The target is a hydrophobin from Puccinia striiformis.

Target sequence: MASIKIFSLFVAIALQGQAVLGQSCASKDFSQSVCGLVTFEGSKPVKFEVQLAEVDSSGQFSCDQQLTKMCCATDFKLGQTAKTQLVSVDLANFGTTCSTTTLKT

Starting nanobody, numbered sequentially along the chain: DVQLVESGGGVVQPGGSLRLSCVASGYTFSLELFGWYRQAPGKEREKVAHILDEDDIYYADSAKGRFTISRDESKNTVYLQMNSLRPEDTAAYYCRAVDFRRLKVYWGQGTLVTVSS

Co-folded model of the target and the binder:
């Protein structure tokens, strides 16, 4: 006699109940949600670019696969071009004006 | 991962000199944009200098003409030569580096510089 144990997908329901925590730019000093890209020549970084992200009603946002979620300083001027395309930002602004460490979960 | 360790701080009279060192260890292959920052008691941390390469060096106005940042890639070390030191240079000095591939910023633990007569 063969005994078949079928575990239902209640595991999938429990996983849905443990939704992945979203990320947001909730800090008052770093409130601009952006998607960032660093371009390399060989091993050397040569360009840093950001684009403003659309933020949902909960303050969360997403980026395309090749882009990285970041927060930029509230007073950093990105202009309207950053709403529709990547704009260049000095490499030295990484980790100060714009960073990944200011994302909130 | 990556560890930054500063050394070379100490007590010096006004007009004296100190050379700070920051040694990077661990996964250092993609570390760039080494910098020196300082924090005086009761003040916010401020940038002193950074180096991306030999032709891309920044100094804060308070450091120009007195401080020199340099990097020895063969030793994974960045230096800050501080000359003509003043009492207002008294602070904890911190090394910083960026890994642009991993998108991480690393800080050292700091080295204390005291300039007093």
């Amino acid at each position: 006699m063969a005994s078949i144990k079928i575990f239902s997908l209640f595991v999938a329901i429990a996983l849905q109940g443990q939704a992945v925590l979203g990320q947001s730019c909730a800090s008052k000093d770093f409130s601009q949600s952006v998607c960032g890209l660093v371009t390399f020549e060989g091993s050397k970084p040569v360009k840093f670019e950001v684009q403003l992200a659309e933020v949902d009603s909960s303050g969360q946002f997403s980026c395309d696969q090749q882009l990285t979620k970041m927060c930029c300083a509230t007073d950093f001027k990105l202009g309207q071009t950053a709403k529709t395309q990547l704009v260049s930002v000095d490499l030295a602004n990484f980790g100060t004006t714009c960073s990944t460490t200011t994302l909130k979960t | 991962d990556v560890q930054l360790v500063e050394s070379g701080g100490g007590v010096v009279q006004p007009g004296g000199s100190l050379r700070l060192s920051c040694v990077a260890s661990g996964y250092t292959f993609s570390l760039e944009l080494f910098g020196w920052y300082r924090q005086a008691p009761g003040k916010e941390r401020e940038k002193v200098a950074h180096i991306l390469d030999e032709d891309d060096i920044y100094y804060a106005d308070s450091a120009k003409g007195r401080f020199t940042i340099s990097r020895d890639e063969s030793k994974n070390t960045v230096y800050l030569q501080m000359n003509s030191l003043r009492p207002e240079d008294t602070a904890a000095y911190y090394c910083r580096a960026v890994d642009f591939r991993r998108l991480k910023v690393y800080w050292g633990q700091g080295t204390l510089v005291t300039v007093s007569s």

All structures and binding changes here are computed predictions, not experimental observations.

## Round 1: R96->A

What happens when the binder's CDR3 residue R96 shrinks to alanine, R96->A?

Prediction: Affinity is lower than for the starting design. R96 donates a hydrogen bond to the backbone of the target's F94, which alanine's methyl group cannot do. The variant cannot be placed reliably on the target, and the starting design remains the running best.

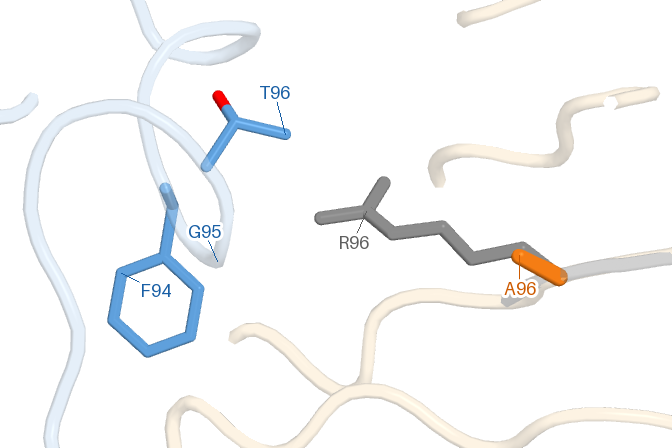
R96->A overlaid on the earlier pose near target F94, G95 and T96, with the old side chain gray, the new one orange and target residues blue. These views use one predicted model apiece and draw its polar contacts as dashes; the text follows the consensus of the predictions, so the two can differ.

## Round 2: L103->Y

How does a tyrosine fare further along CDR3, with L103->Y?

Prediction: The variant outperforms the start in silico and becomes the running best. Leucine rests against target T68 and F94 and makes a backbone hydrogen bond to T100. Tyrosine keeps these, reaches V38 and M70, and hydrogen bonds to the V38 backbone. Binder L52 also settles against target L91. A ring with a polar tip seems well suited to this largely nonpolar patch with an accessible backbone.

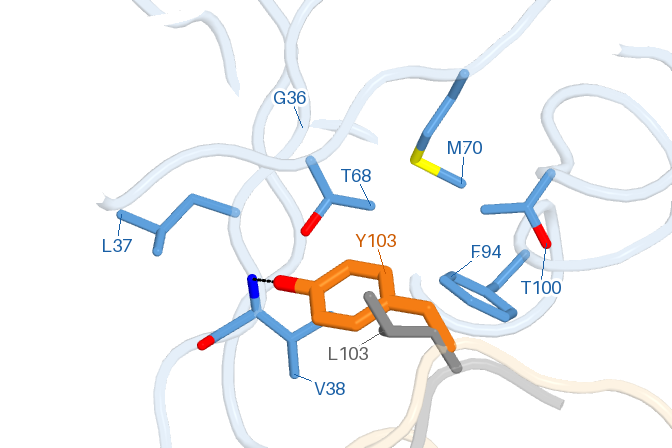
L103->Y among target V38, T68, M70, F94 and T100.

## Round 3: K104->L

What about trading the next CDR3 residue's charge for a nonpolar side chain, K104->L?

Prediction: This change is predicted to boost binding, and it is carried forward. Lysine only grazes target F94, and leucine only grazes F94 and T100, so direct contacts do not explain the gain. Leucine may favor a useful loop conformation.

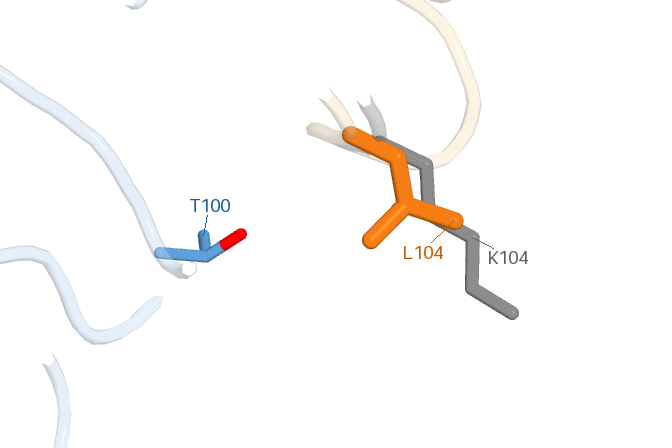
K104->L beside target T100.

## Round 4: R96->K

Does it matter which positive residue occupies binder position 96, as in R96->K?

Prediction: Predicted affinity is higher, making this the new running best. Arginine bonds to the backbone of target F94, while lysine bonds to the backbones of both A92 and F94. Its compact ammonium group may fit this loop's carbonyls better.

The surrounding interface shifts too. Binder K47 gains a hydrogen bond to target N93, binder H50 meets A92, and binder R101 moves its hydrogen bond from the G42 backbone to that of S43. Binder L52 and V105 lose their packing against L91 and F94, respectively.

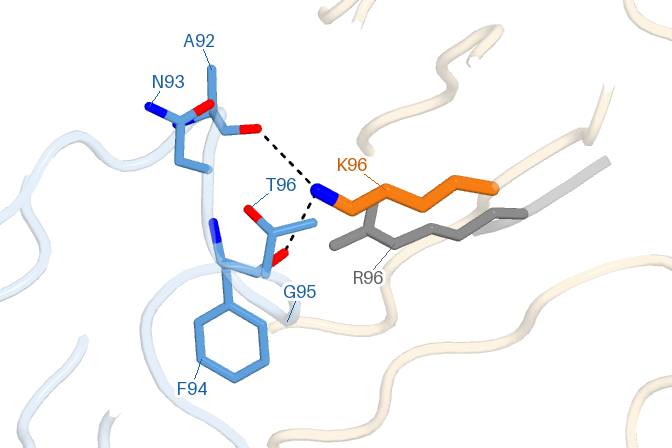
R96->K beside the target loop from A92 to T96.

## Round 5: L104->P

What does proline do in CDR3, with L104->P?

Prediction: It is predicted to destabilize the complex severely, so leucine stays. L104 has only glancing contact with target F94 and T100, yet the proline variant has no dependable binding arrangement. Proline restricts the backbone and lacks an amide hydrogen, which could distort the loop next to binder Y103.

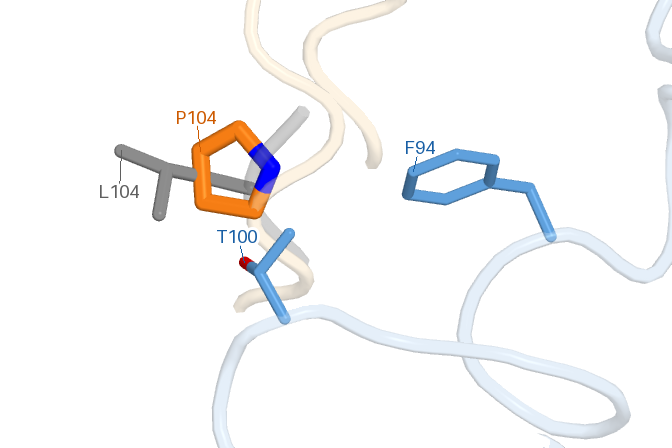
L104->P overlaid on the earlier pose near target F94 and T100.

## Round 6: F100->D

How does the binder respond to an acid in the middle of CDR3, F100->D?

Prediction: The variant underperforms the running best by a wide margin in silico. The binder's F100 nestles among target V38, F40, P45, L91 and F94. Aspartate would put a charge into this hydrophobic cluster, probably at a high cost in lost hydration, and its placement on the target is uncertain.

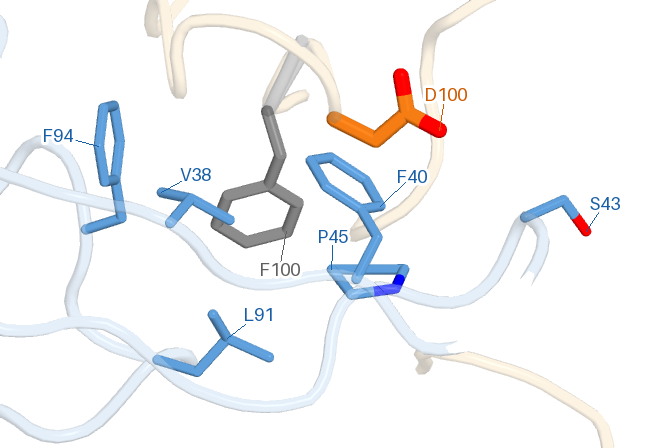
F100->D overlaid on the earlier pose among target V38, F40, P45, L91 and F94.

## Round 7: L33->T

What follows from a smaller, more polar residue in CDR1, L33->T?

Prediction: The design is predicted to bind far worse, and the change is dropped. Binder L33 lies against target A92, whereas the threonine variant yields no trustworthy complex. Threonine may be too short to cover A92, though that small contact hardly accounts for so large a loss.

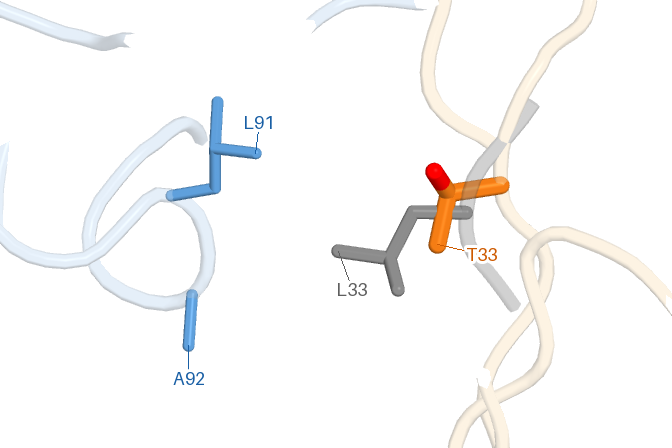
L33->T near target L91 and A92.

## Round 8: R101->N

What is the effect of a shorter, neutral side chain in CDR3, R101->N?

Prediction: Predicted affinity is lower, so arginine stays. Binder R101 leans on target F40 and hydrogen bonds to the S43 backbone. Asparagine keeps the F40 contact but loses the bond, probably because it lacks the reach.

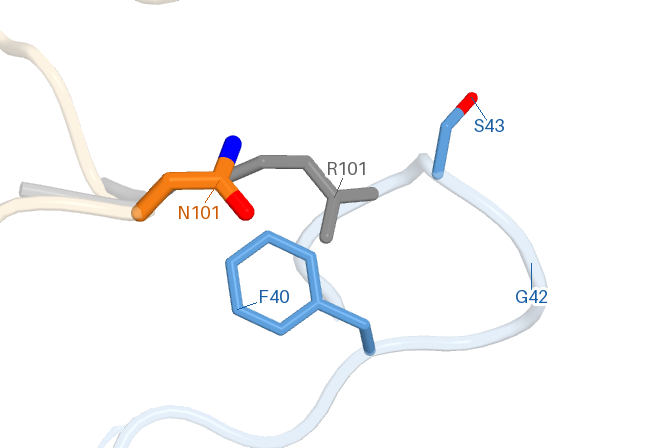
R101->N near target F40, G42 and S43.

## Round 9: F100->M

How does a flexible nonpolar side chain compare with a ring, in F100->M?

Prediction: The change is predicted to diminish binding sharply and is set aside. Phenylalanine spans target V38, F40, P45, L91 and F94, but with methionine no convincing arrangement emerges. Taken with the aspartate result, this suggests that the site needs a broad, rigid aromatic face as well as hydrophobicity.

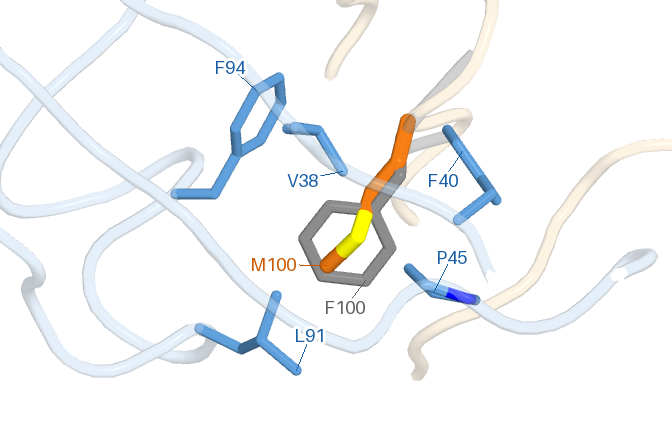
F100->M among target V38, F40, P45, L91 and F94.

## Round 10: V98->A

What comes of trimming a CDR3 valine, V98->A?

Prediction: This version underperforms in silico, and valine is retained. Both side chains touch target F94, but alanine comes with changes elsewhere. Binder K47 loses its bond to N93, H50 leaves A92, and K96 loses its bond to the A92 backbone. Binder L52 regains L91 and R101 bonds to the G42 backbone, apparently without compensating. Valine's bulk may help position the binder against this target loop.

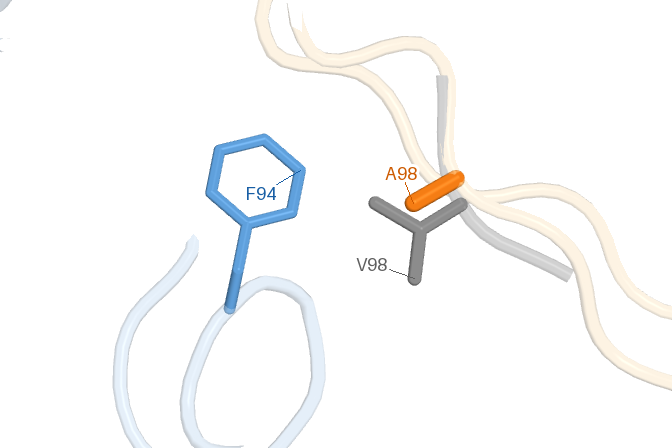
V98->A beside target F94.

## Round 11: Y103->L

With the other retained changes in place, what does reverting Y103->L do?

Prediction: The reversion is predicted to bind worse, so tyrosine stays. In the running best, Y103 touches target L37, V38, T68, M70 and F94. Leucine keeps most of this and the backbone bond to T100, but gives up L37 and the hydrogen bond to the V38 backbone. Binder R101 also switches from S43 to G42. The comparison supports a role for tyrosine's reach and hydroxyl.

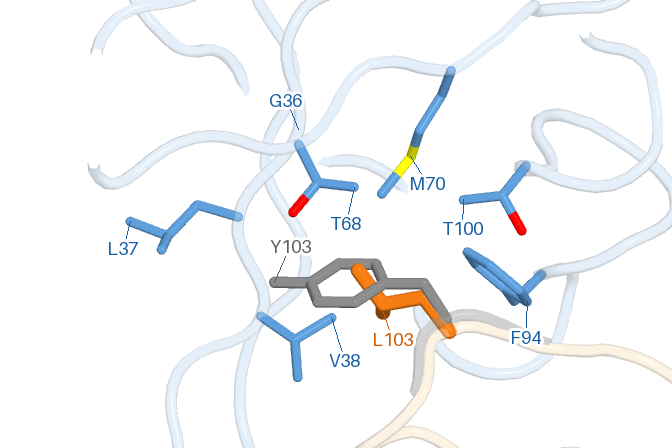
Y103->L among target L37, V38, T68, M70, F94 and T100.

## Round 12: K96->S

How does a small polar residue compare with lysine, in K96->S?

Prediction: Predicted affinity is much lower, and lysine is kept. K96 bonds to the backbones of target A92 and F94, while serine makes no consistent contact. Binder K47 loses N93, R101 shifts from S43 to G42, and binder E44 comes close to target D29, a potentially repulsive pairing. Along with alanine, serine suggests that this position needs a long, positively charged donor.

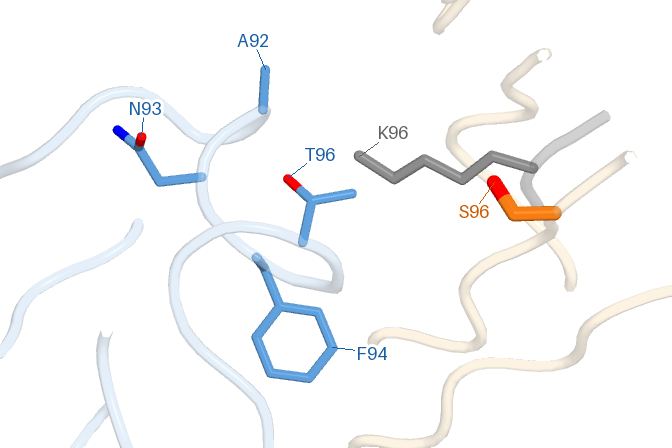
K96->S near target A92, N93, F94 and T96.

## Round 13: R101->D

What does a charge reversal in CDR3 bring, with R101->D?

Prediction: It is predicted to destabilize the complex greatly and is not kept. Arginine contacts target F40 and donates a hydrogen bond to the S43 backbone. The aspartate variant's position is unresolved. Aspartate is short like asparagine, but also cannot donate to a carbonyl and may be repelled by one, which could explain its larger loss.

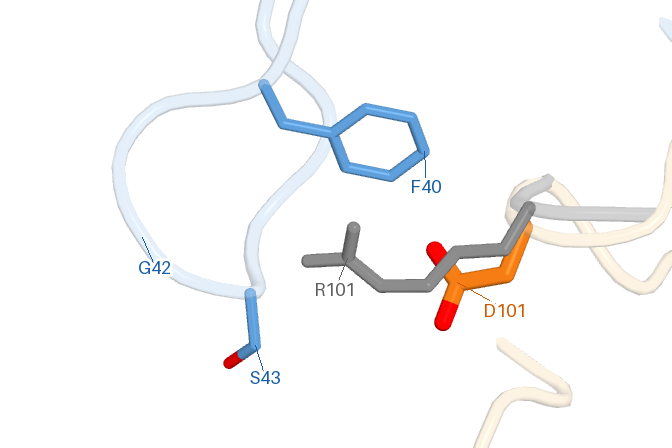
R101->D near target F40, G42 and S43.

## Round 14: Y103->F

What happens when the binder's tyrosine loses its hydroxyl, Y103->F?

Prediction: The variant is predicted to bind far worse, leaving the running best unchanged. Phenylalanine cannot make tyrosine's side-chain hydrogen bond to the target's V38 backbone, and no reliable complex is found. That bond likely matters, but leucine lacks it too and suffers less, so the contacts do not explain the size of this drop.

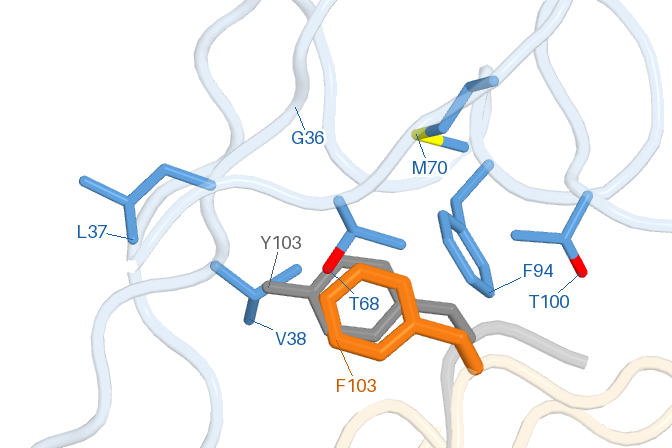
Y103->F among target L37, V38, T68, M70, F94 and T100.

## Round 15: L52->N

How does a polar residue fare in CDR2, with L52->N?

Prediction: Asparagine heavily underperforms leucine in silico and is dropped. Binder L52 only brushes target P45 and L91, yet the variant cannot be positioned with confidence. Leucine may shelter the edge of the hydrophobic cluster around binder F100, but its light contacts alone do not explain the result.

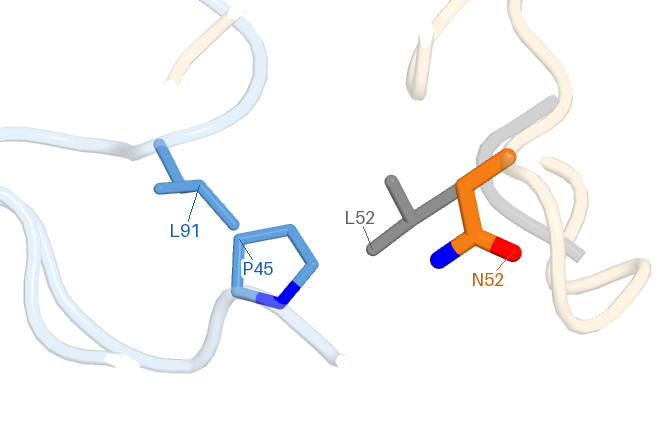
L52->N overlaid on the earlier pose near target P45 and L91.

## Round 16: L33->F

What does a larger nonpolar residue do in CDR1, with L33->F?

Prediction: This change is predicted to diminish binding, so leucine remains. Phenylalanine still meets target A92, but binder K47 loses its bond to N93 and Y103 loses contact with M70. Binder R101 moves from S43 to G42, and K96 gains contact with target T96. The ring may nudge the interface out of register, while threonine may offer too little nonpolar surface.

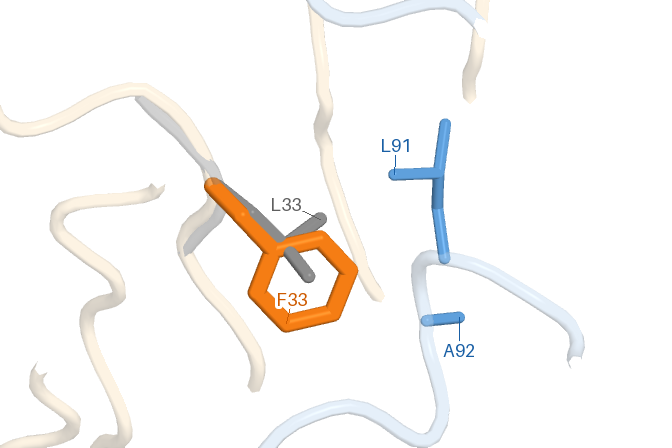
L33->F near target L91 and A92.

## Round 17: L104->Y

How does an aromatic residue compare at binder position 104, in L104->Y?

Prediction: Predicted affinity is lower, and the running best holds. Tyrosine, like leucine, merely skims target F94 and T100, so the contacts offer no explanation. The preference for leucine over lysine, proline and tyrosine may arise within the binder's own loop.

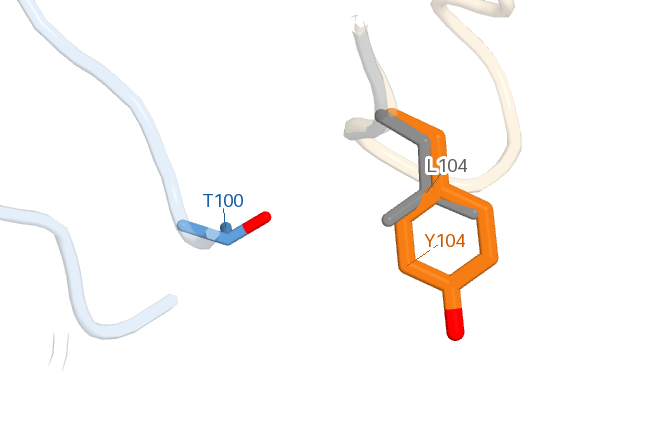
L104->Y beside target T100.

## Round 18: Y103->H

What about a different polar ring in CDR3, Y103->H?

Prediction: Histidine is predicted to bind much worse and is not adopted. Tyrosine covers target L37, V38, T68, M70 and F94, while the histidine variant has no well-defined placement. Its smaller, more polar ring probably covers this patch poorly and falls short of the V38 backbone.

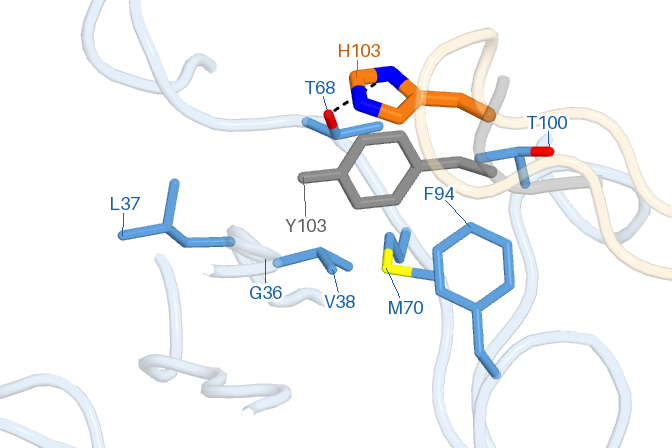
Y103->H among target L37, V38, T68, M70, F94 and T100.

## What this target wants

The best design overall comes from round 4. It combines L103->Y, K104->L and R96->K, and is predicted to bind far better than the start.

Final sequence: DVQLVESGGGVVQPGGSLRLSCVASGYTFSLELFGWYRQAPGKEREKVAHILDEDDIYYADSAKGRFTISRDESKNTVYLQMNSLRPEDTAAYYCKAVDFRRYLVYWGQGTLVTVSS

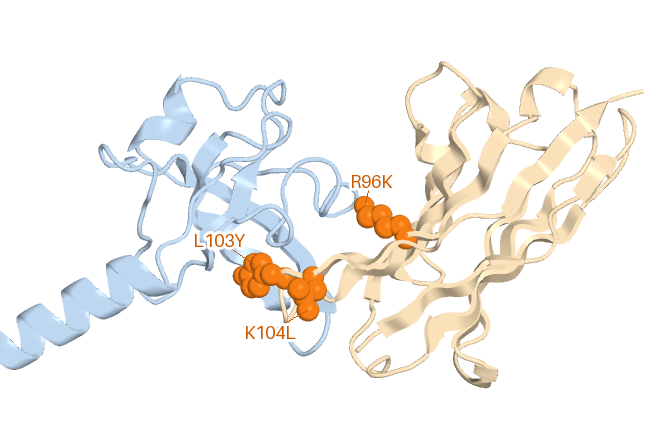
The whole final complex, with the target pale blue, the binder pale orange and side chains that differ from the start as orange spheres.

The predictions favor an interface carried by CDR3, with nonpolar packing around target F94 and hydrogen bonds to the target's backbone. Binder position 100 prefers phenylalanine in the cluster of V38, F40, P45, L91 and F94. Position 103 prefers tyrosine, which combines broad packing with a bond to the V38 backbone. Long, positive donors suit positions 96 and 101: lysine for the A92 and F94 backbones, and arginine for that of S43.

Around this core, the predictions favor medium-sized aliphatic residues in the binder: valine at 98 and leucine at 33, 52 and 104. Binder D53 forms a salt bridge with target K44, and framework residues Y37 and W107 rest against target T96, though none of these is varied here.

The changes to avoid, by these predictions, are acids at binder positions 100 and 101, short side chains at 96, proline at 104, and small polar residues at 33 and 52. Even seemingly mild swaps, such as F100->M and Y103->F, carry a large predicted cost.